# Designing a minibinder against a GNAT acetyltransferase domain

An exposed strand edge offers backbone hydrogen bonds, while the helix beside it mixes hydrophobic side chains with amides and charges that water already solvates well. Covering both is the problem for this 67-residue minibinder, whose target is an acetyltransferase (GNAT) domain-containing protein from Gammaproteobacteria. All structures and binding changes here are computed rather than measured.

Target: MLEITKADIAHAERIQALLVQLGYNASIAEIKSGLDSQDPHSDLYVATLEGRVIAFMSLIYFYYFPIQKQNCRITAIVVDEQVRKTGVGTQLIQFAQVKARQRACAQLEVTTSLERKATQAYYEHKGFIKASFRYYLNLSNKAFNI

Starting binder: QFHLKIPQFQPGEPIEYKLEVWEKQLEEAKERYERAKKEGASPEILEDYRDTIEFAEFQIEELKEEQ

Backbone model:
Amino acid sequence: MLEITKADIAHAERIQALLVQLGYNASIAEIKSGLDSQDPHSDLYVATLEGRVIAFMSLIYFYYFPIQKQNCRITAIVVDEQVRKTGVGTQLIQFAQVKARQRACAQLEVTTSLERKATQAYYEHKGFIKASFRYYLNLSNKAFNI
Amino acid sequence: QFHLKIPQFQPGEPIEYKLEVWEKQLEEAKERYERAKKEGASPEILEDYRDTIEFAEFQIEELKEEQ
Repeated sequence: MLEITKADIAHAERIQALLVQLGYNASIAEIKSGLDSQDPHSDLYVATLEGRVIAFMSLIYFYYFPIQKQNCRITAIVVDEQVRKTGVGTQLIQFAQVKARQRACAQLEVTTSLERKATQAYYEHKGFIKASFRYYLNLSNKAFNI
Repeated sequence: QFHLKIPQFQPGEPIEYKLEVWEKQLEEAKERYERAKKEGASPEILEDYRDTIEFAEFQIEELKEEQ
């Protein structure tokens, strides 16, 4: 039986291990701090099989002014590599659609890297539409002036 | 905290069986939601029941399209 529940501090070590599979390197302390956050515009979920956390999904909800609608974005989704191809990823995306509809979101967004073409094909098969590029500018090395 | 429970089916199980399982879960979740609402449950508790209802409805709709 697969169980989906909100993530909490007890899941921090398993969430870190899953985020490492996505290529992130946040510390346990950083993850615990994020899990303790009470942001009403963010939902964090784990999926459990047989009492073991095997997946993580992070959602944000935001007002998208250009269309005058709420949107939902999957900011992270990862299934443990040992249980991939079991339908867990599909069930998490379906759950994200339910959460987005409950918030009256107009769209469910997901971002993938340009180098992950198999992941892109998966989302297109699920009915996602390729839309635009995302550009990043690193701000951590710059001072701000007021 | 309430958990969304998702049955895992074996490959080749009949669609009729999967529908029966999800329809039972949907009915049970609706009954629990109405009871919790009548008892003044918190929005968070009601959200958990609503998640189960809507996920079950999504699964039932998907399975009916496969028939």

Initially, binder L4 and I6 pair through their backbones with target I4 and L2, and the binder's second helix lies against target Q94 through Q102. Each variant is compared with its parent, the best design so far.

## F55M

Introduced into the second helix, F55M is predicted to be about neutral for binding. Methionine touches target Q94 and F95 as phenylalanine does, suggesting that this contact can do without an aromatic ring. The parent keeps F55.

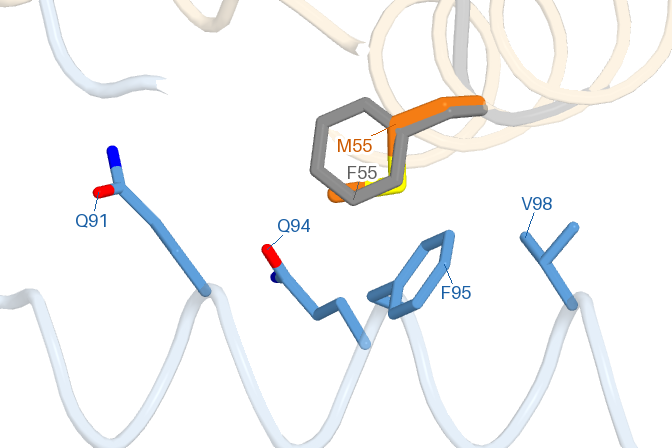
F55M, with the old side chain gray, the new one orange, and target Q91, Q94, F95 and V98 blue. Each close-up shows one of several predicted models, with close polar atoms joined by dashes; some don't hold up in repeat predictions, and the text doesn't count them.

## L4F/E54Q

With L4F/E54Q, the binder is expected to bind far less tightly. The parent's L4 nestles against target I4 and F95, while E54 hydrogen-bonds to target Q102. A ring might crowd the strand, but no reliable pose is available to show it. Both substitutions are dropped.

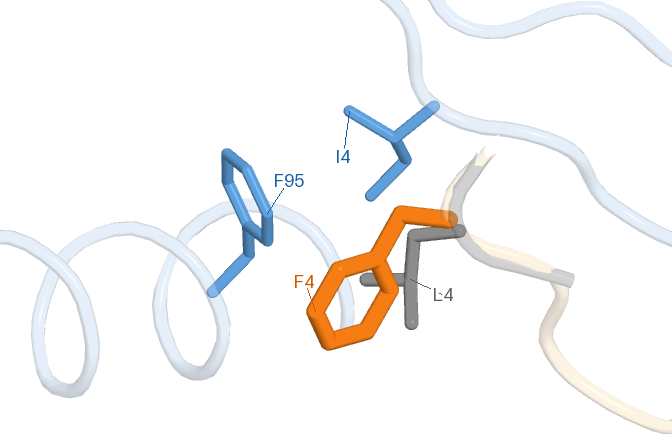
L4F beside target I4 and F95.

## K5L/I6F

The K5L/I6F variant performs far worse than the parent in the model and is discarded. On the parent's strand, K5 touches target M1 and E3, and I6 meets target L2, I4 and Q91. Lost charge or added bulk could be responsible, though the variant's placement is uncertain.

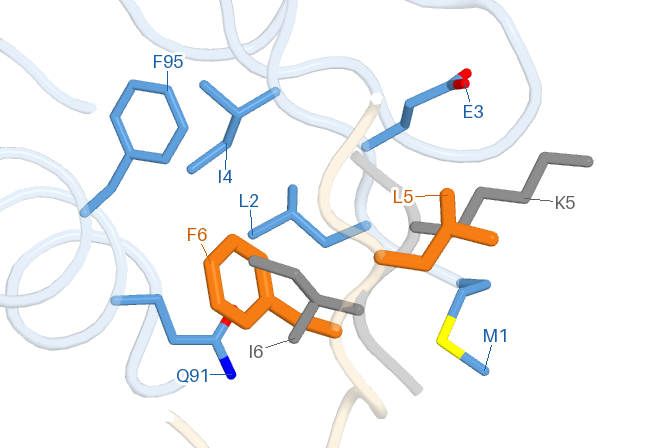
K5L/I6F near target M1, L2, E3, I4, Q91 and F95.

## F58L

In this binder, F58L is a predicted improvement for binding. Leucine preserves the helix's contacts with target Q94 and Q97, and binder E62 gains a hydrogen bond to target Q94. The smaller side chain may let that pair approach. This variant becomes the parent.

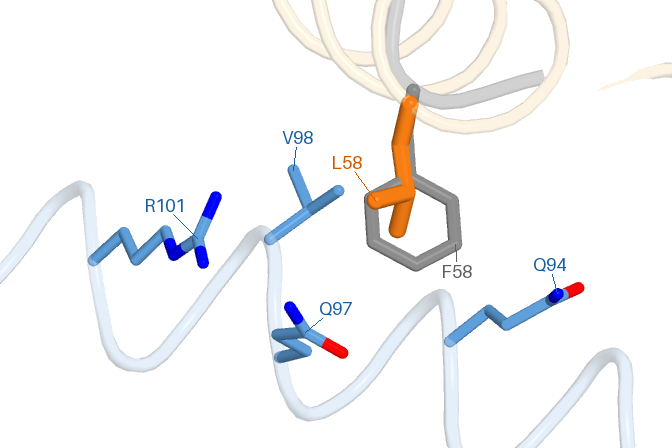
F58L beside target Q94, Q97, V98 and R101.

## F2Y/Q59M

With F2Y/Q59M, modelled binding is tighter, and both substitutions carry forward. In the opening loop, F2 only grazes target I4 and T5, and Y2 finds no lasting partner. On the helix, M59 replaces a hydrogen bond to target Q94 with packing against it. That exchange plausibly helps, but neither substitution is tested alone.

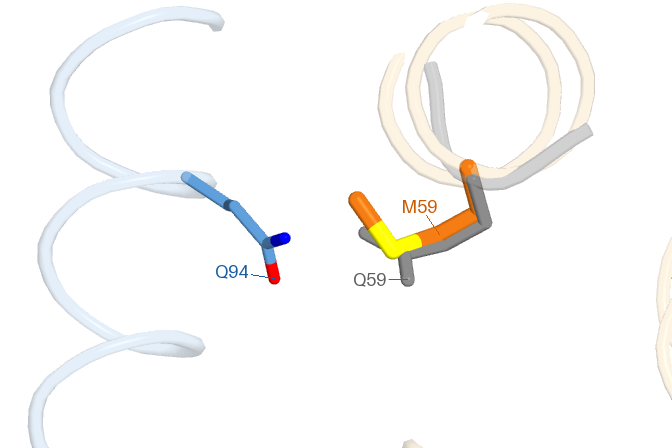
Q59M next to target Q94.

## L4V/F55R/L58K

Against the target, L4V/F55R/L58K is predicted to perform far worse, so the parent stands. Its F55 and L58 together cover target Q94, F95, Q97 and V98. The variant has no dependable pose, but burying charges there is probably costly, and valine may fall short of L4's reach toward target F95.

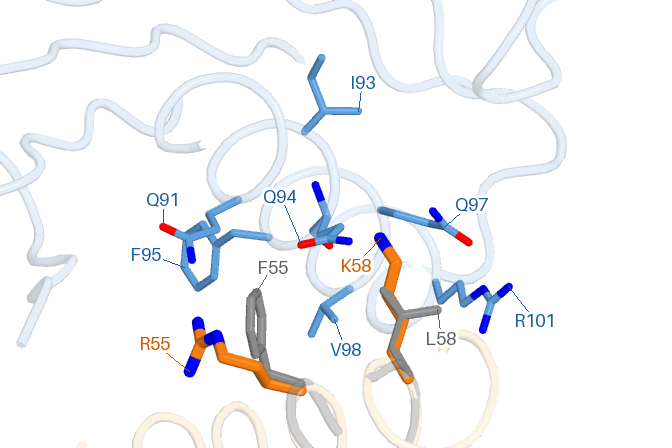
F55R/L58K overlaid on the parent's pose, near target Q94, F95, Q97, V98 and R101.

## I6Q/P7F/F55Y

Introduced together, I6Q/P7F/F55Y is a large predicted setback and is not kept. It makes the strand contact with target L2 and I4 polar, replaces the proline resting on target M1, and adds a hydroxyl near target F95 and V98. Without a trustworthy complex, these effects remain unresolved.

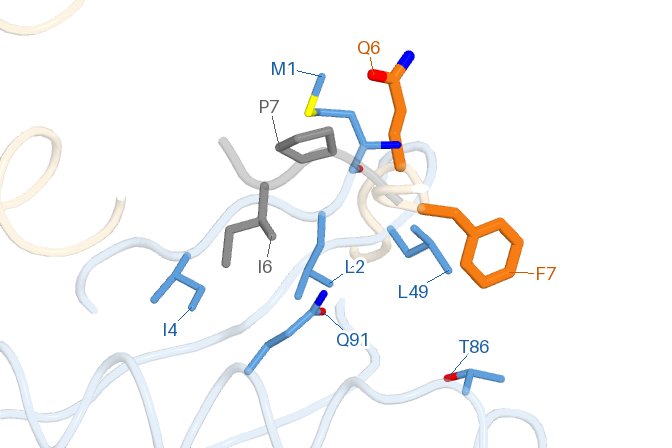
I6Q/P7F overlaid on the parent's pose, near target M1, L2, I4 and Q91.

## L4F/K5L/E47K

With L4F/K5L/E47K, computed binding is much weaker, and the parent stays. F4 retains the strand pairing, but L5 loses target M1. K47 gives up the salt bridge to target K99 and touches target Q102, while binder E54 loses its hydrogen bond there. Repulsion between the lysines may contribute.

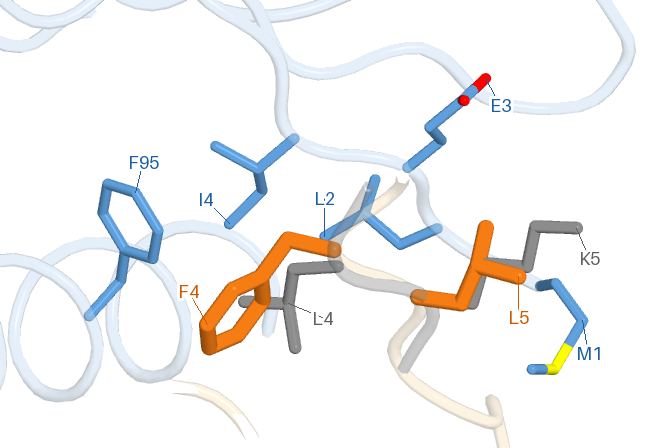
L4F/K5L beside target M1, L2, E3, I4 and F95.

## L4N/I6T/P7R

The L4N/I6T/P7R variant fares far worse in the prediction and is set aside. The parent's side chains here cover target M1, L2, I4 and F95. Polar replacements could still pair through their backbones but probably suit that greasy surface poorly. No convincing bound arrangement emerges.

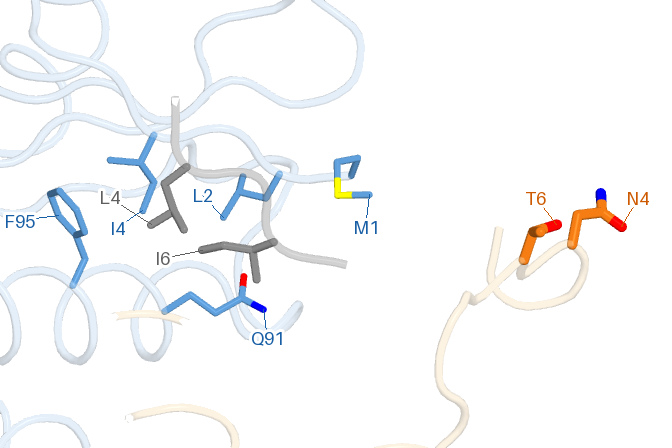
L4N/I6T overlaid on the parent's pose, near target M1, L2, I4, Q91 and F95.

## H3V/Q8M

In the loops flanking the strand, H3V/Q8M is a major setback for predicted binding and is rejected. V3 still touches target E3 and T5 but loses histidine's hydrogen bond to E3. M8 trades a hydrogen bond to target Q91 for contact with target M1 and L2, while binder P7 leaves M1. The new packing apparently cannot repay those losses.

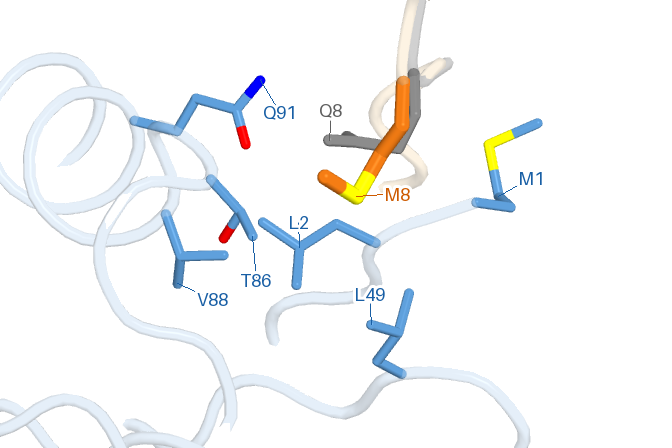
Q8M among target M1, L2, L49, T86, V88 and Q91.

## H3Y/E54R/F55M

With H3Y/E54R/F55M, the binder is expected to hold far less tightly, so the parent remains. The variant cannot be placed reliably. Since F55M alone is about neutral in the starting design, suspicion falls on replacing H3 and E54, which hydrogen-bond to target E3 and Q102.

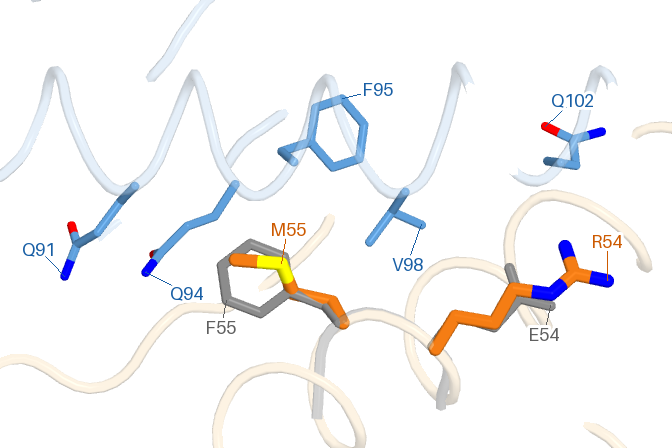
E54R/F55M near target Q91, Q94, F95, V98 and Q102.

## L4Y/E47A/E61V

The L4Y/E47A/E61V variant is computed to perform far worse and is dropped. Y4 keeps the strand contacts and adds a hydrogen bond to target K99. On the helix, however, A47 and V61 forfeit salt bridges to target K99 and R101, which may outweigh that gain.

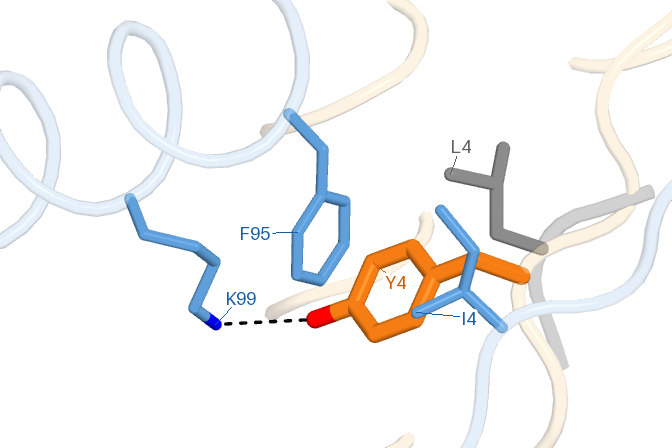
L4Y beside target I4, F95 and K99.

## I6V/D48N/E54D

Introduced into the parent, I6V/D48N/E54D improves predicted binding, and all three are retained. V6 keeps its backbone bond to target L2 and its packing with target L2 and Q91, but loses target I4. D54 still hydrogen-bonds to target Q102, and position 48 has no persistent contact either way. These contacts do not explain the gain.

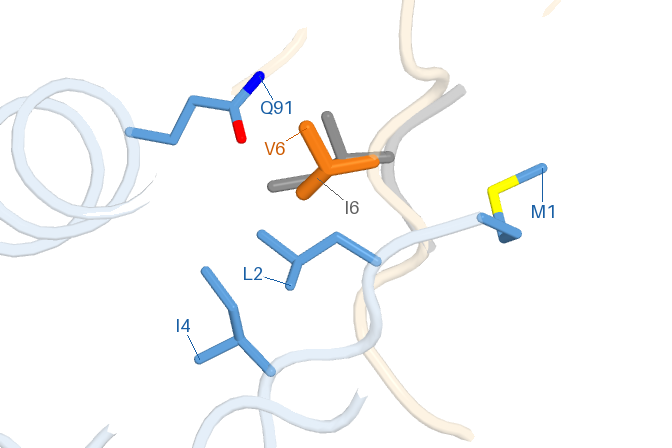
I6V near target M1, L2, I4 and Q91.

## H3R/E27K/D54S

With H3R/E27K/D54S, the modelled binder holds more tightly and becomes the parent. R3 keeps contact with target E3 and T5 and adds a salt bridge to E3. S54 exchanges the hydrogen bond to target Q102 for packing against target V98, while position 27, in the first helix, stays off the interface.

Elsewhere, binder Y2 settles against target K6 and F95, though some packing is lost, including binder L58 against target V98. The salt bridge is an attractive explanation, but it is never isolated.

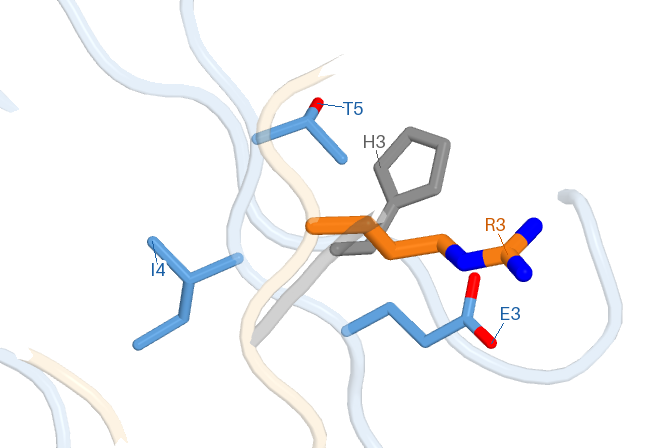
H3R beside target E3, I4 and T5.

## Y2W/E44Y/F55D

Against the target, Y2W/E44Y/F55D is predicted to do far worse and is discarded. No credible pose results, but aspartate probably pays heavily to shed water where F55 meets target F95 and V98. Tryptophan could also disturb Y2's contacts, whereas E44 has no stable ones to lose.

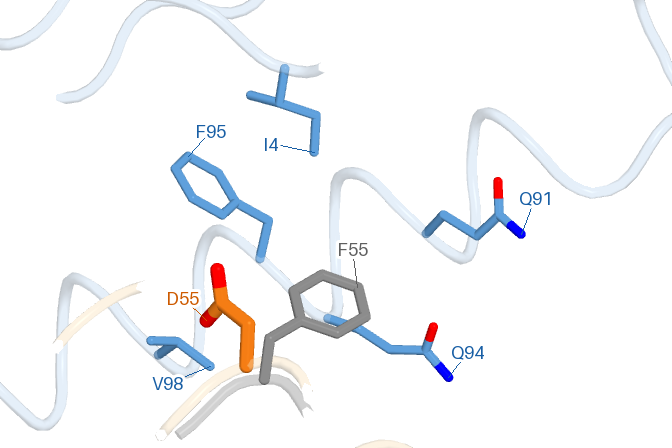
F55D overlaid on the parent's pose, near target I4, Q91, Q94, F95 and V98.

## R3P/E47D/R50K

In this binder, R3P/E47D/R50K is a predicted setback and is not adopted. P3 loses the salt bridge to target E3, and neighboring Y2 loses its packing. D47 keeps the charge but seems too short for E47's bridges to target K6 and K99. Position 50 merely brushes target Q102 with either residue.

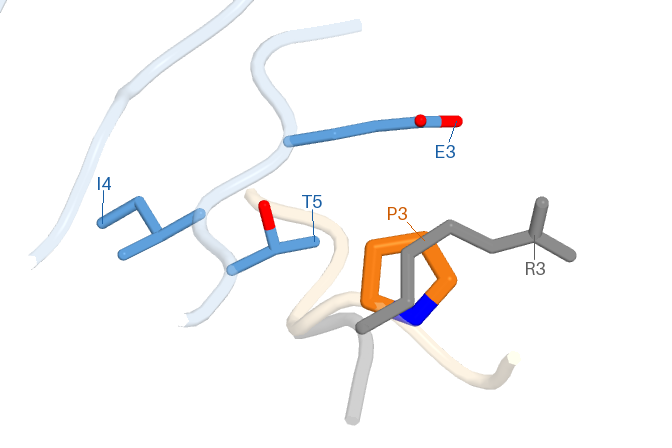
R3P beside target E3, I4 and T5.

## E62W

With E62W, the binder is expected to bind less tightly, so E62 stays. Glutamate's hydrogen bond to target Q94 gives way to glancing contact with target Q94 and K126. This end of the helix seems to benefit more from a hydrogen-bond acceptor than from bulk.

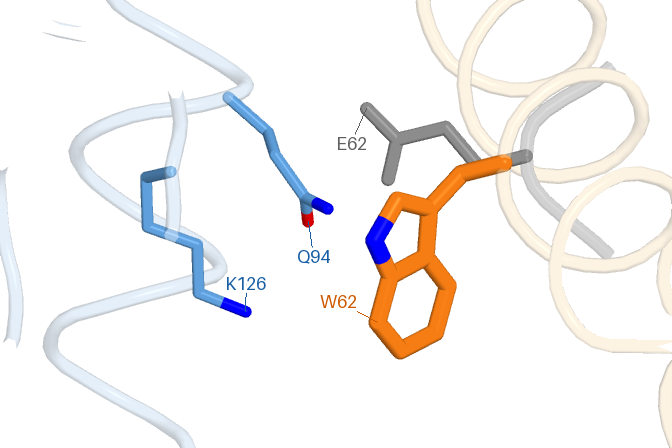
E62W near target Q94 and K126.

## What this target wants from a binder

The best design carries F2Y/H3R/I6V/E27K/D48N/E54S/F58L/Q59M. It has a confidently modelled interface and is predicted to bind far better than the start.

Final binder: QYRLKVPQFQPGEPIEYKLEVWEKQLKEAKERYERAKKEGASPEILENYRDTISFAELMIEELKEEQ

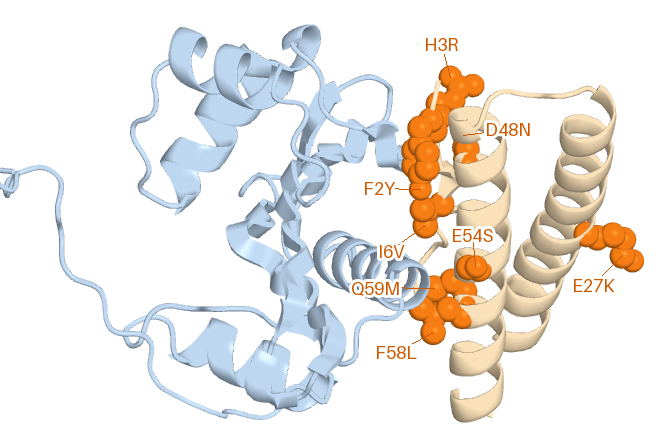
The final complex, with the target pale blue, the binder pale orange, and side chains that differ from the start as orange spheres.

Along the strand edge, the predictions favor backbone pairing supported by aliphatic side chains, with leucine at binder position 4 and valine or isoleucine at 6. Around these, Y2 and P7 supply packing, R3 pairs with target E3, and Q8 hydrogen-bonds to target Q91.

On the helix, they favor hydrophobic residues at binder positions 55, 58 and 59 over the target's Q94 to V98 patch, with leucine preferred to phenylalanine at 58 and a small residue accommodated at 54. An acidic rim completes the interface: E47 reaches target K6 and K99, D51 engages target K99 and Q102, and E62 meets target Q94.

The predictions disfavor variants with aromatic or polar residues at binder positions 4 and 6, charges at 55 and 58, or lost polar contacts at the rim. Apart from E62W, those warnings rest on combined substitutions, so they are less certain for any single position.